# Editing a nanobody against a HigA family antitoxin

The surface that this nanobody covered on its target, the HigA family addiction module antitoxin from Aminobacterium sp. MB27-C1, centred on a helix bearing aromatic, aliphatic and acidic side chains. Hydrophobic strand residues adjoined it, along with a loop and a second helical stretch. All structures and outcomes here were computed rather than measured, and real binding may differ.

Target sequence: MSNRKEKNMCKIEYDNILAFHPGFYLKELIEDMEITQDEFAKRLDISSKHLSEILSGKASVHEDVAMKLATVLGTSAGLWLNLQAKYNEKCEVIRSDRAELTSPQI

Starting nanobody sequence: QVQLQESGGGLVQAGGSLRLSCAASGSISRILAMTWYRQAPGKQREWVATMFGRGSLYYASSVEGRFTLSRDNAKNTVYLQMNSLKPEDTAVYYCNLFTLLEEYWGQGTQVTVSS

Here is the predicted structure of the unmutated complex.
């Protein structure tokens, strides 16, 4: 069994650890709304490039975007921040190089 | 506000099948994902399978090909069909619902697979 490369989201399948970036959930929602990503970015008042980076997992959802998502989608801002935090935590567990920080994982 | 009830667990011999149900009740906002997790005694909870609101399905490699998610929107119920069960599938299975407002957990249903 050779190496296997997944998409640009955090490496997923480590001993049944699965991590979805908030952007994955947003892709599902945008598709369901039947609008373009450019139109969603306009509603959010962020650049199309910034949205594209979020949707591909290259950019994090921080408080400013989380509040804009909450307004546009009718969610809490905390939903998006919690999804991002869970993703970051799972990515940290998966990354082998966190052990190089001379000691314990905190 | 929202309550999840798992059912369908029980004792089954290896090679057998069970169908778990997760029924949601209450004021349910738009669903982002429904997920099954499982936890064996003394082990960490592990991911089993996820269905997104539009119907996209993902399975842990340990269950892929043996377990199938489906749903009945009229009953607000998600099913986990578990075939070719193995002793290592023994665990408490938990249903998780992730909505636009909140995350919800059921109380769990025991699945025991004897050899």
């Amino acid at each position: 069994m050779s190496n296997r490369k997944e998409k640009n989201m955090c490496k997923i399948e480590y001993d049944n650890i699965l991590a979805f970036h908030p952007g994955f959930y947003l892709k599902e929602l945008i598709e369901d709304m039947e609008i373009t990503q450019d139109e969603f970015a306009k509603r959010l008042d962020i650049s199309s490039k910034h949205l594209s980076e979020i949707l591909s997992g290259k950019a994090s959802v921080h408080e400013d975007v989380a509040m804009k998502l909450a307004t546009v989608l009718g969610t809490s801002a905390g939903l998006w921040l919690n999804l991002q935090a869970k993703y970051n935590e799972k990515c940290e567990v998966i990354r082998s190089d966190r052990a190089e920080l001379t000691s314990p994982q905190i | 506000q929202v309550q999840l009830q798992e059912s369908g667990g029980g004792l089954v011999q290896a090679g057998g099948s069970l169908r778990l149900s997760c029924a949601a009740s209450g004021s349910i906002s738009r669903i982002l994902a429904m997920t099954w997790y499982r936890q064996a005694p003394g082990k960490q909870r592990e991911w089993v399978a996820t269905m997104f609101g539009r119907g996209s399905l993902y399975y842990a490699s340990s269950v892929e090909g043996r377990f199938t998610l489906s749903r009945d929107n009229a009953k607000n119920t998600v099913y986990l069909q578990m075939n070719s069960l193995k002793p290592e599938d023994t665990a408490v299975y938990y249903c998780n619902l992730f909505t636009l407002l909140e995350e919800y957990w059921g109380q769990g249903t025991q699945v025991t697979v004897s050899s």

Residues are numbered sequentially along each chain, not by an antibody scheme.

In the starting model, CDR1 placed R30 against the target's L29 and D32, and L32 against its Y25 and L29. In CDR2, F52 and Y58 covered the target's F20 and F24, while R54 lay along its acidic E28, E31 and D32. CDR3 reached the target's Y25, T75, L79, L83 and K86, and the framework met its N16 and L18. Each mutant was made from, and compared with, the best design so far, called the working design.

## F52->M and L100->I

Consider F52->M with L100->I, which improved predicted binding. In CDR2, F52 had rested against the target's F20, F24, Y25 and E28, and methionine kept all but F20 in this model. In CDR3, isoleucine met the target's T75 just as leucine had. A flexible methionine may have fitted among the aromatic rings more easily than a rigid phenylalanine, but neither edit was tested alone. Both entered the working design.

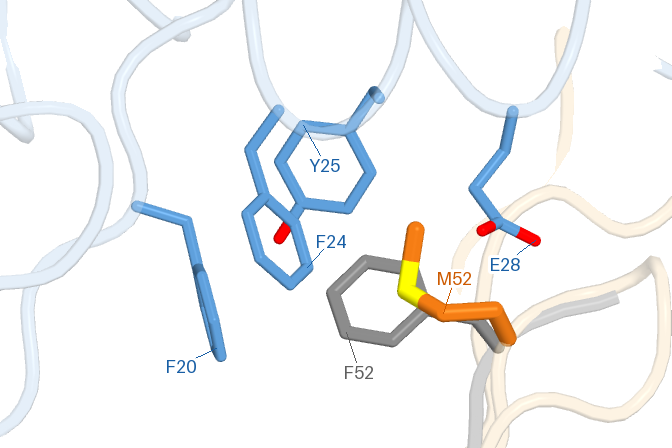
The binder's F52->M beside target F20, F24, Y25 and E28, with the old side chain gray, the new one orange and target residues blue. Throughout, dashed lines are the polar contacts of just the one model drawn; the text follows the consensus of the predictions, so the two can differ.

## R54->W and F98->S

With R54->W and F98->S, predicted engagement with the target faded sharply. R54 had formed a salt bridge with the target's D32 and a hydrogen bond to the backbone of its E31, while F98 in CDR3 had covered its Y25, L79 and L83. The mutant could not be placed reliably, so its contacts were unknown. Losing a complementary charge and a large hydrophobic group together was presumably too much, and both edits were dropped.

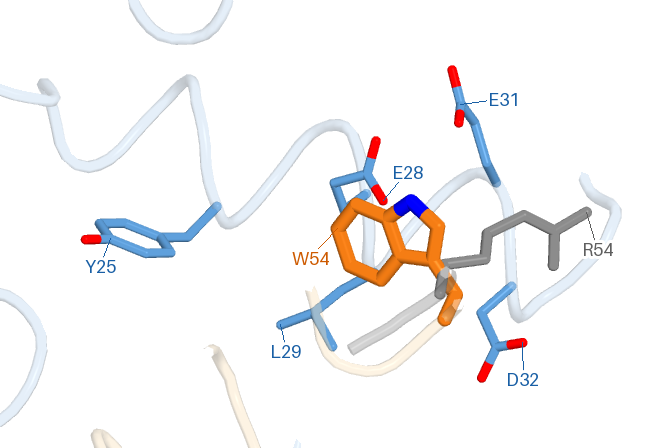
The binder's R54->W, laid onto the earlier design's pose, with target Y25, E28, L29, E31 and D32.

## R54->G and F98->H

The predicted effect of R54->G with F98->H was weaker binding. Glycine, with no side chain to offer the acidic patch, only grazed the target's D32. The smaller, more polar histidine kept the target's L83 but lost Y25 and L79. Either loss could have explained the decline, and the working design stood.

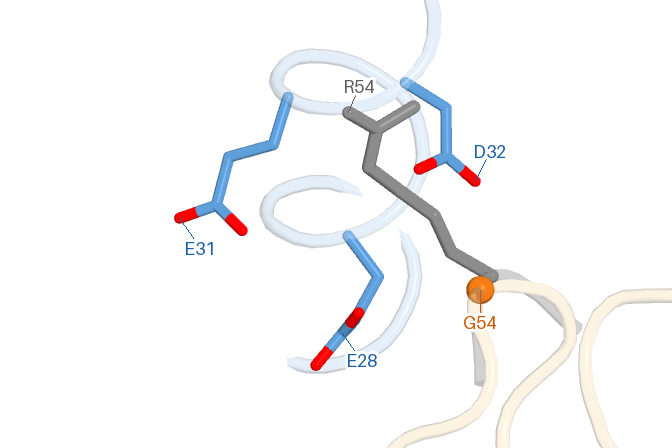
The binder's R54->G beside target E28, E31 and D32.

## R30->G and I100->V

Next came R30->G with I100->V, which worsened modelled binding. Glycine gave up the arginine's salt bridge to the target's D32 and its packing against L29. Valine at 100 lay against the target's L29 instead of T75. The missing salt bridge was a plausible cause, although the shorter CDR3 side chain may have contributed. Neither edit was kept.

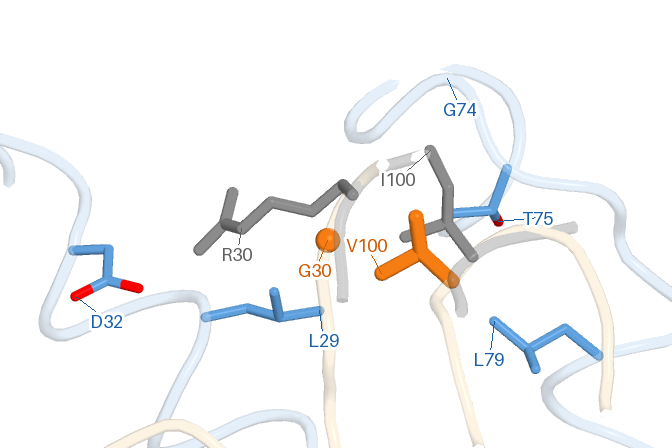
The binder's I100->V and R30->G among target L29, D32, G74, T75 and L79.

## M52->F and S56->G

The mutant carrying M52->F and S56->G was expected to engage the target far more weakly. M52 had sat against the target's F24, Y25 and E28, and S56 had hydrogen-bonded to that same glutamate. No dependable arrangement of the new complex emerged. Phenylalanine had been accommodated in the starting design, so glycine may have compounded the reversion by loosening CDR2. The pair was discarded.

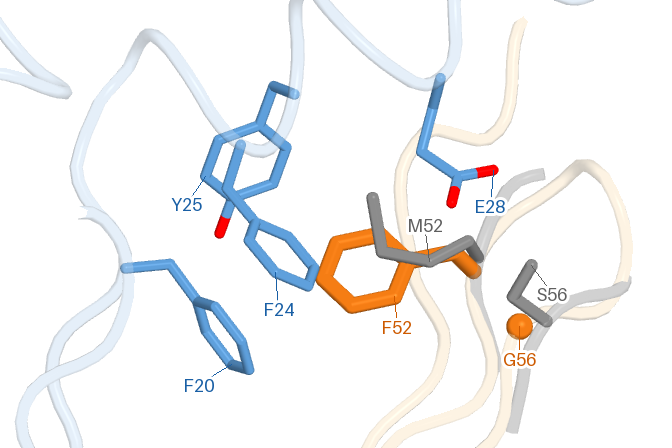
The binder's M52->F and S56->G with target F20, F24, Y25 and E28.

## R30->S and S56->V

The computed effect of R30->S with S56->V was that binding weakened. Serine at 30 made no lasting contact where arginine had reached the target's L29 and D32, and valine at 56 had no hydroxyl to offer its E28. With polar links gone from both CDR1 and CDR2, the cost could not be assigned to either. The working design was unchanged.

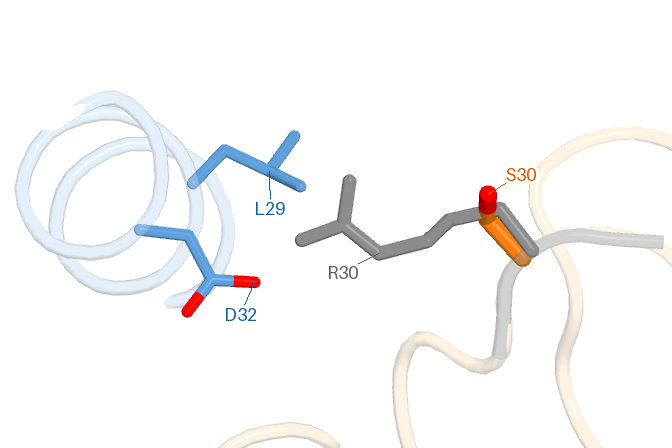
The binder's R30->S beside target L29 and D32.

## T99->L and L101->M

Take T99->L with L101->M, which worsened predicted binding. Both CDR3 positions had only brushed the target's L79. Leucine at 99 still did so, while methionine at 101 skimmed the target's G74 and S76 instead. These marginal contacts did not explain the result, and neither edit went forward.

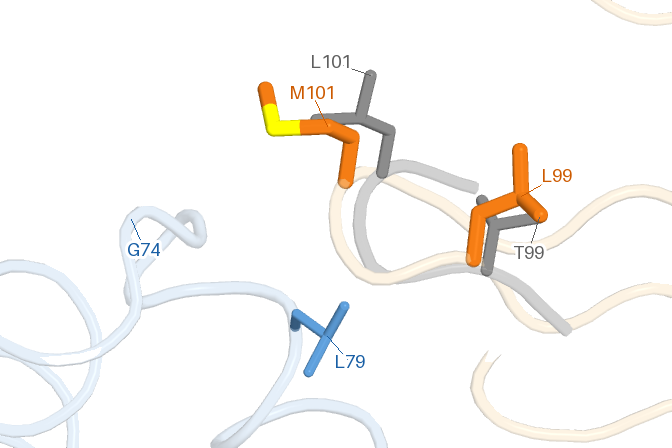
The binder's L101->M and T99->L near target G74 and L79.

## S56->E and F98->L

With S56->E and F98->L, modelled engagement intensified. Glutamate lost the serine's hydrogen bond to the target's E28 and only grazed F24, while leucine kept the target's Y25 and L83 but released L79. Elsewhere, framework W47 gained contact with the target's I17, and R54 stopped resting against its E31.

The contacts offered no clear reason for the gain, particularly with a new negative charge near an acidic helix. Leucine may have let the nanobody settle differently while keeping position 98 hydrophobic. Both edits joined the working design.

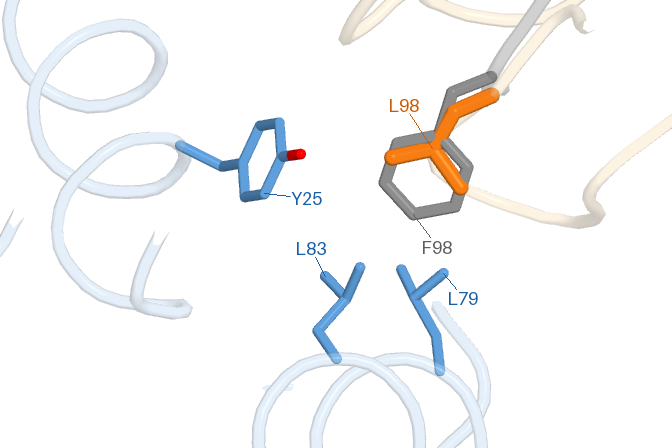
The binder's F98->L beside target Y25, L79 and L83.

## R30->Y and E103->Q

The predicted effect of R30->Y with E103->Q was that binding stayed about the same. Tyrosine lay against the target's L29 and D32, replacing the salt bridge to D32 with a hydrogen bond. Glutamine in CDR3 lost the salt bridge to the target's K86. Meanwhile I100 regained the target's T75, and the binder's L32 lost the target's L29. Either these salt bridges were replaceable or gains offset losses. The working design retained R30 and E103.

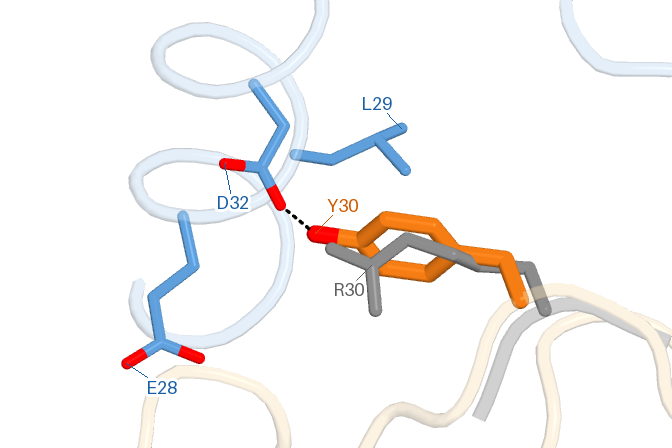
The binder's R30->Y beside target E28, L29 and D32.

## L32->V and R54->F

Consider L32->V with R54->F, which greatly worsened computed binding. The shorter valine in CDR1 held the target's Y25 but no longer reached L29. Phenylalanine lay against the target's E28 and D32, without the backbone hydrogen bond to E28 or the salt bridge to D32. Thinner hydrophobic packing and an apolar ring beside carboxylates probably both hurt, and the edits were set aside.

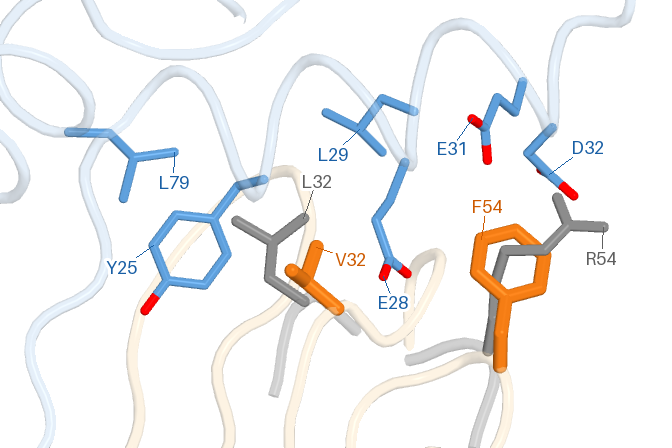
The binder's R54->F and L32->V with target Y25, E28, L29, E31, D32 and L79.

## R30->Y and R54->N

In the mutant with R30->Y and R54->N, predicted engagement faded. Tyrosine again hydrogen-bonded to the target's D32, and the same shifts appeared at the binder's I100 and L32. Asparagine hydrogen-bonded to the target's E28, but neither new residue could form a salt bridge with D32. Since R30->Y had been tolerated earlier, albeit in a different pairing, suspicion fell on position 54 or on losing both charges together. Neither edit was adopted.

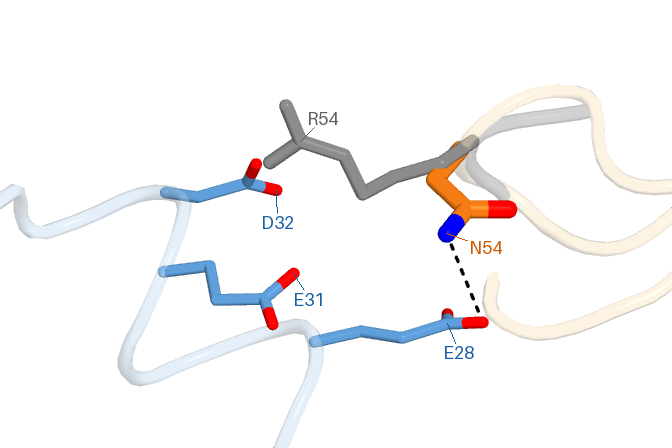
The binder's R54->N beside target E28, E31 and D32.

## R30->K and R54->Y

The expected effect of R30->K with R54->Y was weaker binding. Lysine preserved the contact with the target's L29 and the salt bridge to D32. Tyrosine lay along the helix and hydrogen-bonded to the target's D32 and E28 backbone, but carried no charge. Because the edit at 30 was conservative, this suggested that neutral hydrogen bonds could not replace the salt bridge from 54. Both arginines stayed.

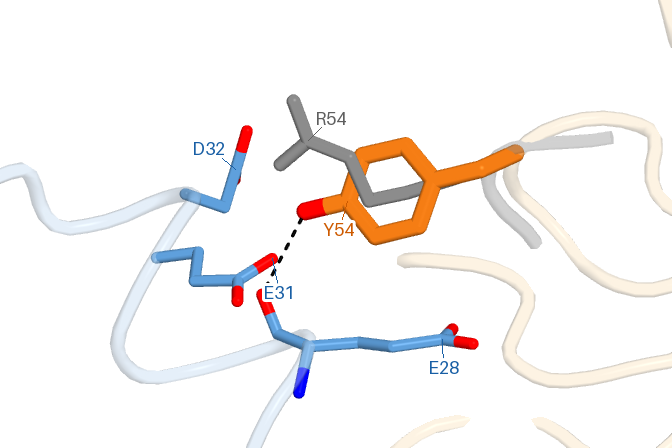
The binder's R54->Y beside target E28, E31 and D32.

## L32->V and I100->F

Then came L32->V with I100->F, which reduced predicted binding. Valine again lost the target's L29, and so did the binder's R30. I100 had rested on the target's L29 in this working design; phenylalanine kept that contact and added T75 and a backbone-to-backbone hydrogen bond with S76. The binder's L98 also gained the target's L79. The richer CDR3 contacts apparently did not make up for looser CDR1 packing, and the pair was dropped.

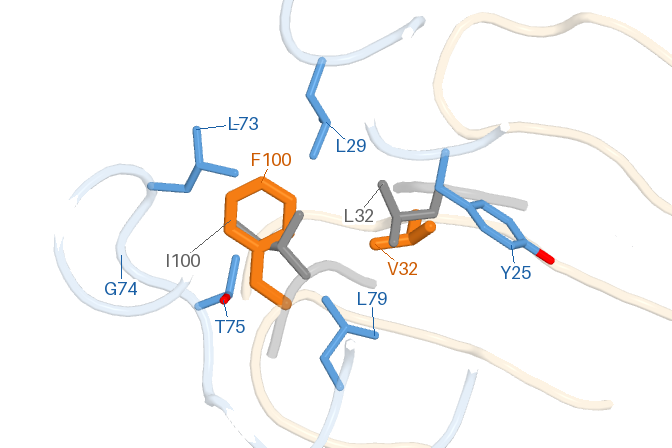
The binder's I100->F and L32->V among target Y25, L29, L73, G74, T75 and L79.

## R30->Q and R54->S

With R30->Q and R54->S, computed engagement declined. Glutamine made only glancing contact with the target's L29 and D32, and serine offered just a hydrogen bond to its E28. Both salt bridges to D32 were gone, again suggesting that polarity without positive charge served this patch poorly. The working design remained as it was.

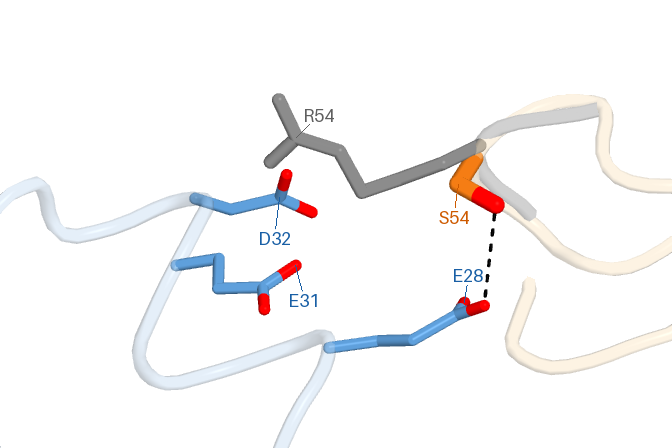
The binder's R54->S beside target E28, E31 and D32.

## L32->V and Y58->F

The predicted effect of L32->V with Y58->F was much weaker binding. Valine once more fell short of the target's L29. Without its hydroxyl, the CDR2 ring at 58 kept the target's K11, F20 and F24 but lost L18. Although R30 gained packing against the target's D32, W47 lost the target's N16 and I17, and M52 lost a contact it had recovered with the target's F20. The hydroxyl may have helped seat the nanobody against the strand residues, though it was never removed alone. Neither edit was kept.

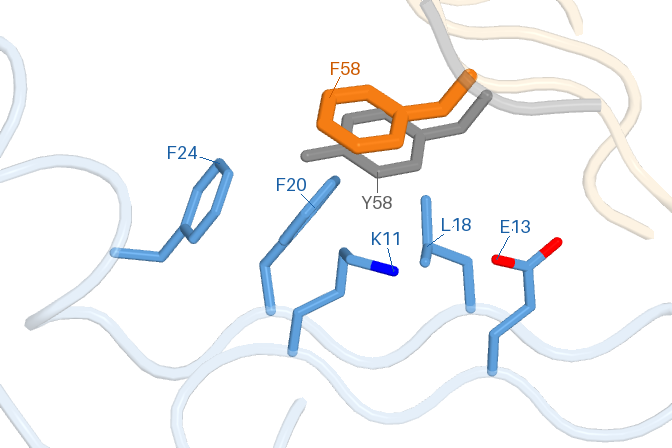
The binder's Y58->F with target K11, E13, L18, F20 and F24.

## T50->V and I100->L

Take T50->V with I100->L, which improved modelled binding. T50 in CDR2 had only skimmed the target's L18 and F20. Valine, similar in shape but with a methyl in place of the hydroxyl, settled against F20. Restoring leucine at 100 moved that contact from the target's L29 to T75. R54 regained the target's E31, while the binder's E46 lost its hydrogen bond to target N16, W47 left target I17, and M52 left target E28.

A better hydrophobic match to F20 was a plausible explanation, but the two edits were not separated. Both were carried forward.

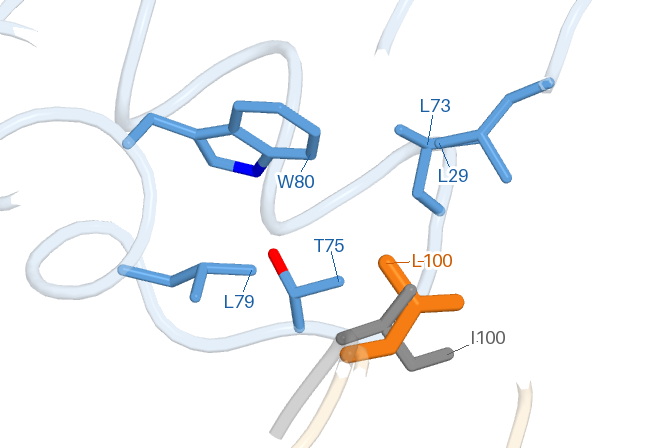
The binder's I100->L among target L29, L73, T75, L79 and W80.

## R30->N and R54->Y

With R30->N and R54->Y, predicted engagement fell steeply. Asparagine held neither the target's L29 nor its D32. R54 had by now formed salt bridges with the target's E31 and D32, whereas tyrosine merely leaned on E28. The binder's G53 also lost its backbone hydrogen bond to target E28, and Y58 lost target F20, although E46 recovered target N16. Removing both charges probably unsettled CDR2 more widely, and the edits were rejected.

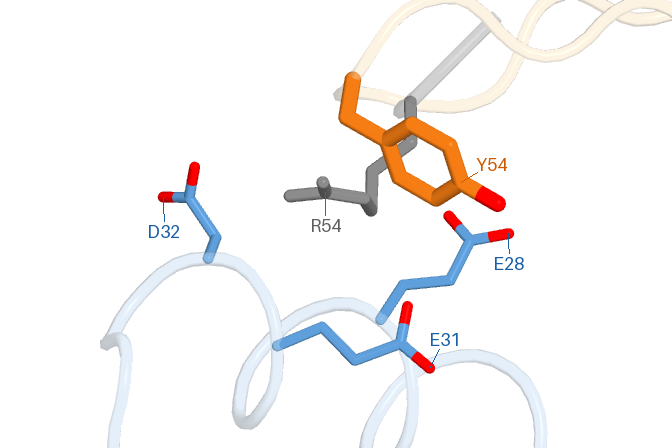
The binder's R54->Y with target E28, E31 and D32.

## The final design and what the target favored

The best design overall was the working design reached with T50->V and I100->L. It differed from the start by T50->V, F52->M, S56->E and F98->L, position 100 having returned to leucine. It was predicted to bind far better than the starting nanobody, with a confidently modelled interface.

Final sequence: QVQLQESGGGLVQAGGSLRLSCAASGSISRILAMTWYRQAPGKQREWVAVMMGRGELYYASSVEGRFTLSRDNAKNTVYLQMNSLKPEDTAVYYCNLLTLLEEYWGQGTQVTVSS

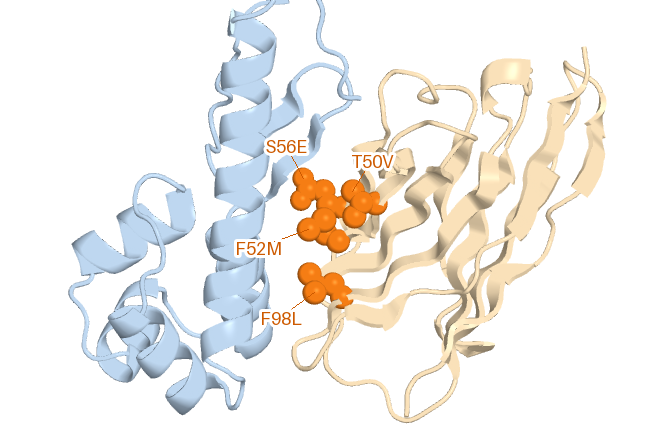
The whole final complex, with the target pale blue, the binder pale orange and the side chains that differ from the start as orange spheres.

The predictions favored long, positively charged side chains facing the target's E28, E31 and D32, above all arginine at binder position 54. Every mutant that replaced it fared worse, though each carried a second edit. Position 30 seemed to need enough reach to cover the target's L29 and bond to its D32, which arginine, lysine and tyrosine all provided.

Over the hydrophobic surface, the predictions favored aliphatic or flexible binder side chains: L32 on target Y25 and L29, V50 on target F20, M52 across target F20, F24 and Y25, L98 on target Y25 and L83, and L100 on target T75. Tyrosine at 58 completed the cover over the target's K11, F20 and F24. The case was less clear for the binder's E103, whose salt bridge appeared dispensable in one pairing, and for E56, which sat near the like charge of the target's E28.

The changes to avoid, as far as paired edits could show, were neutral residues at 54, short ones at 30, valine at 32 and polar ones at 98, with caution also warranted over glycine at 56 and removing the hydroxyl at 58.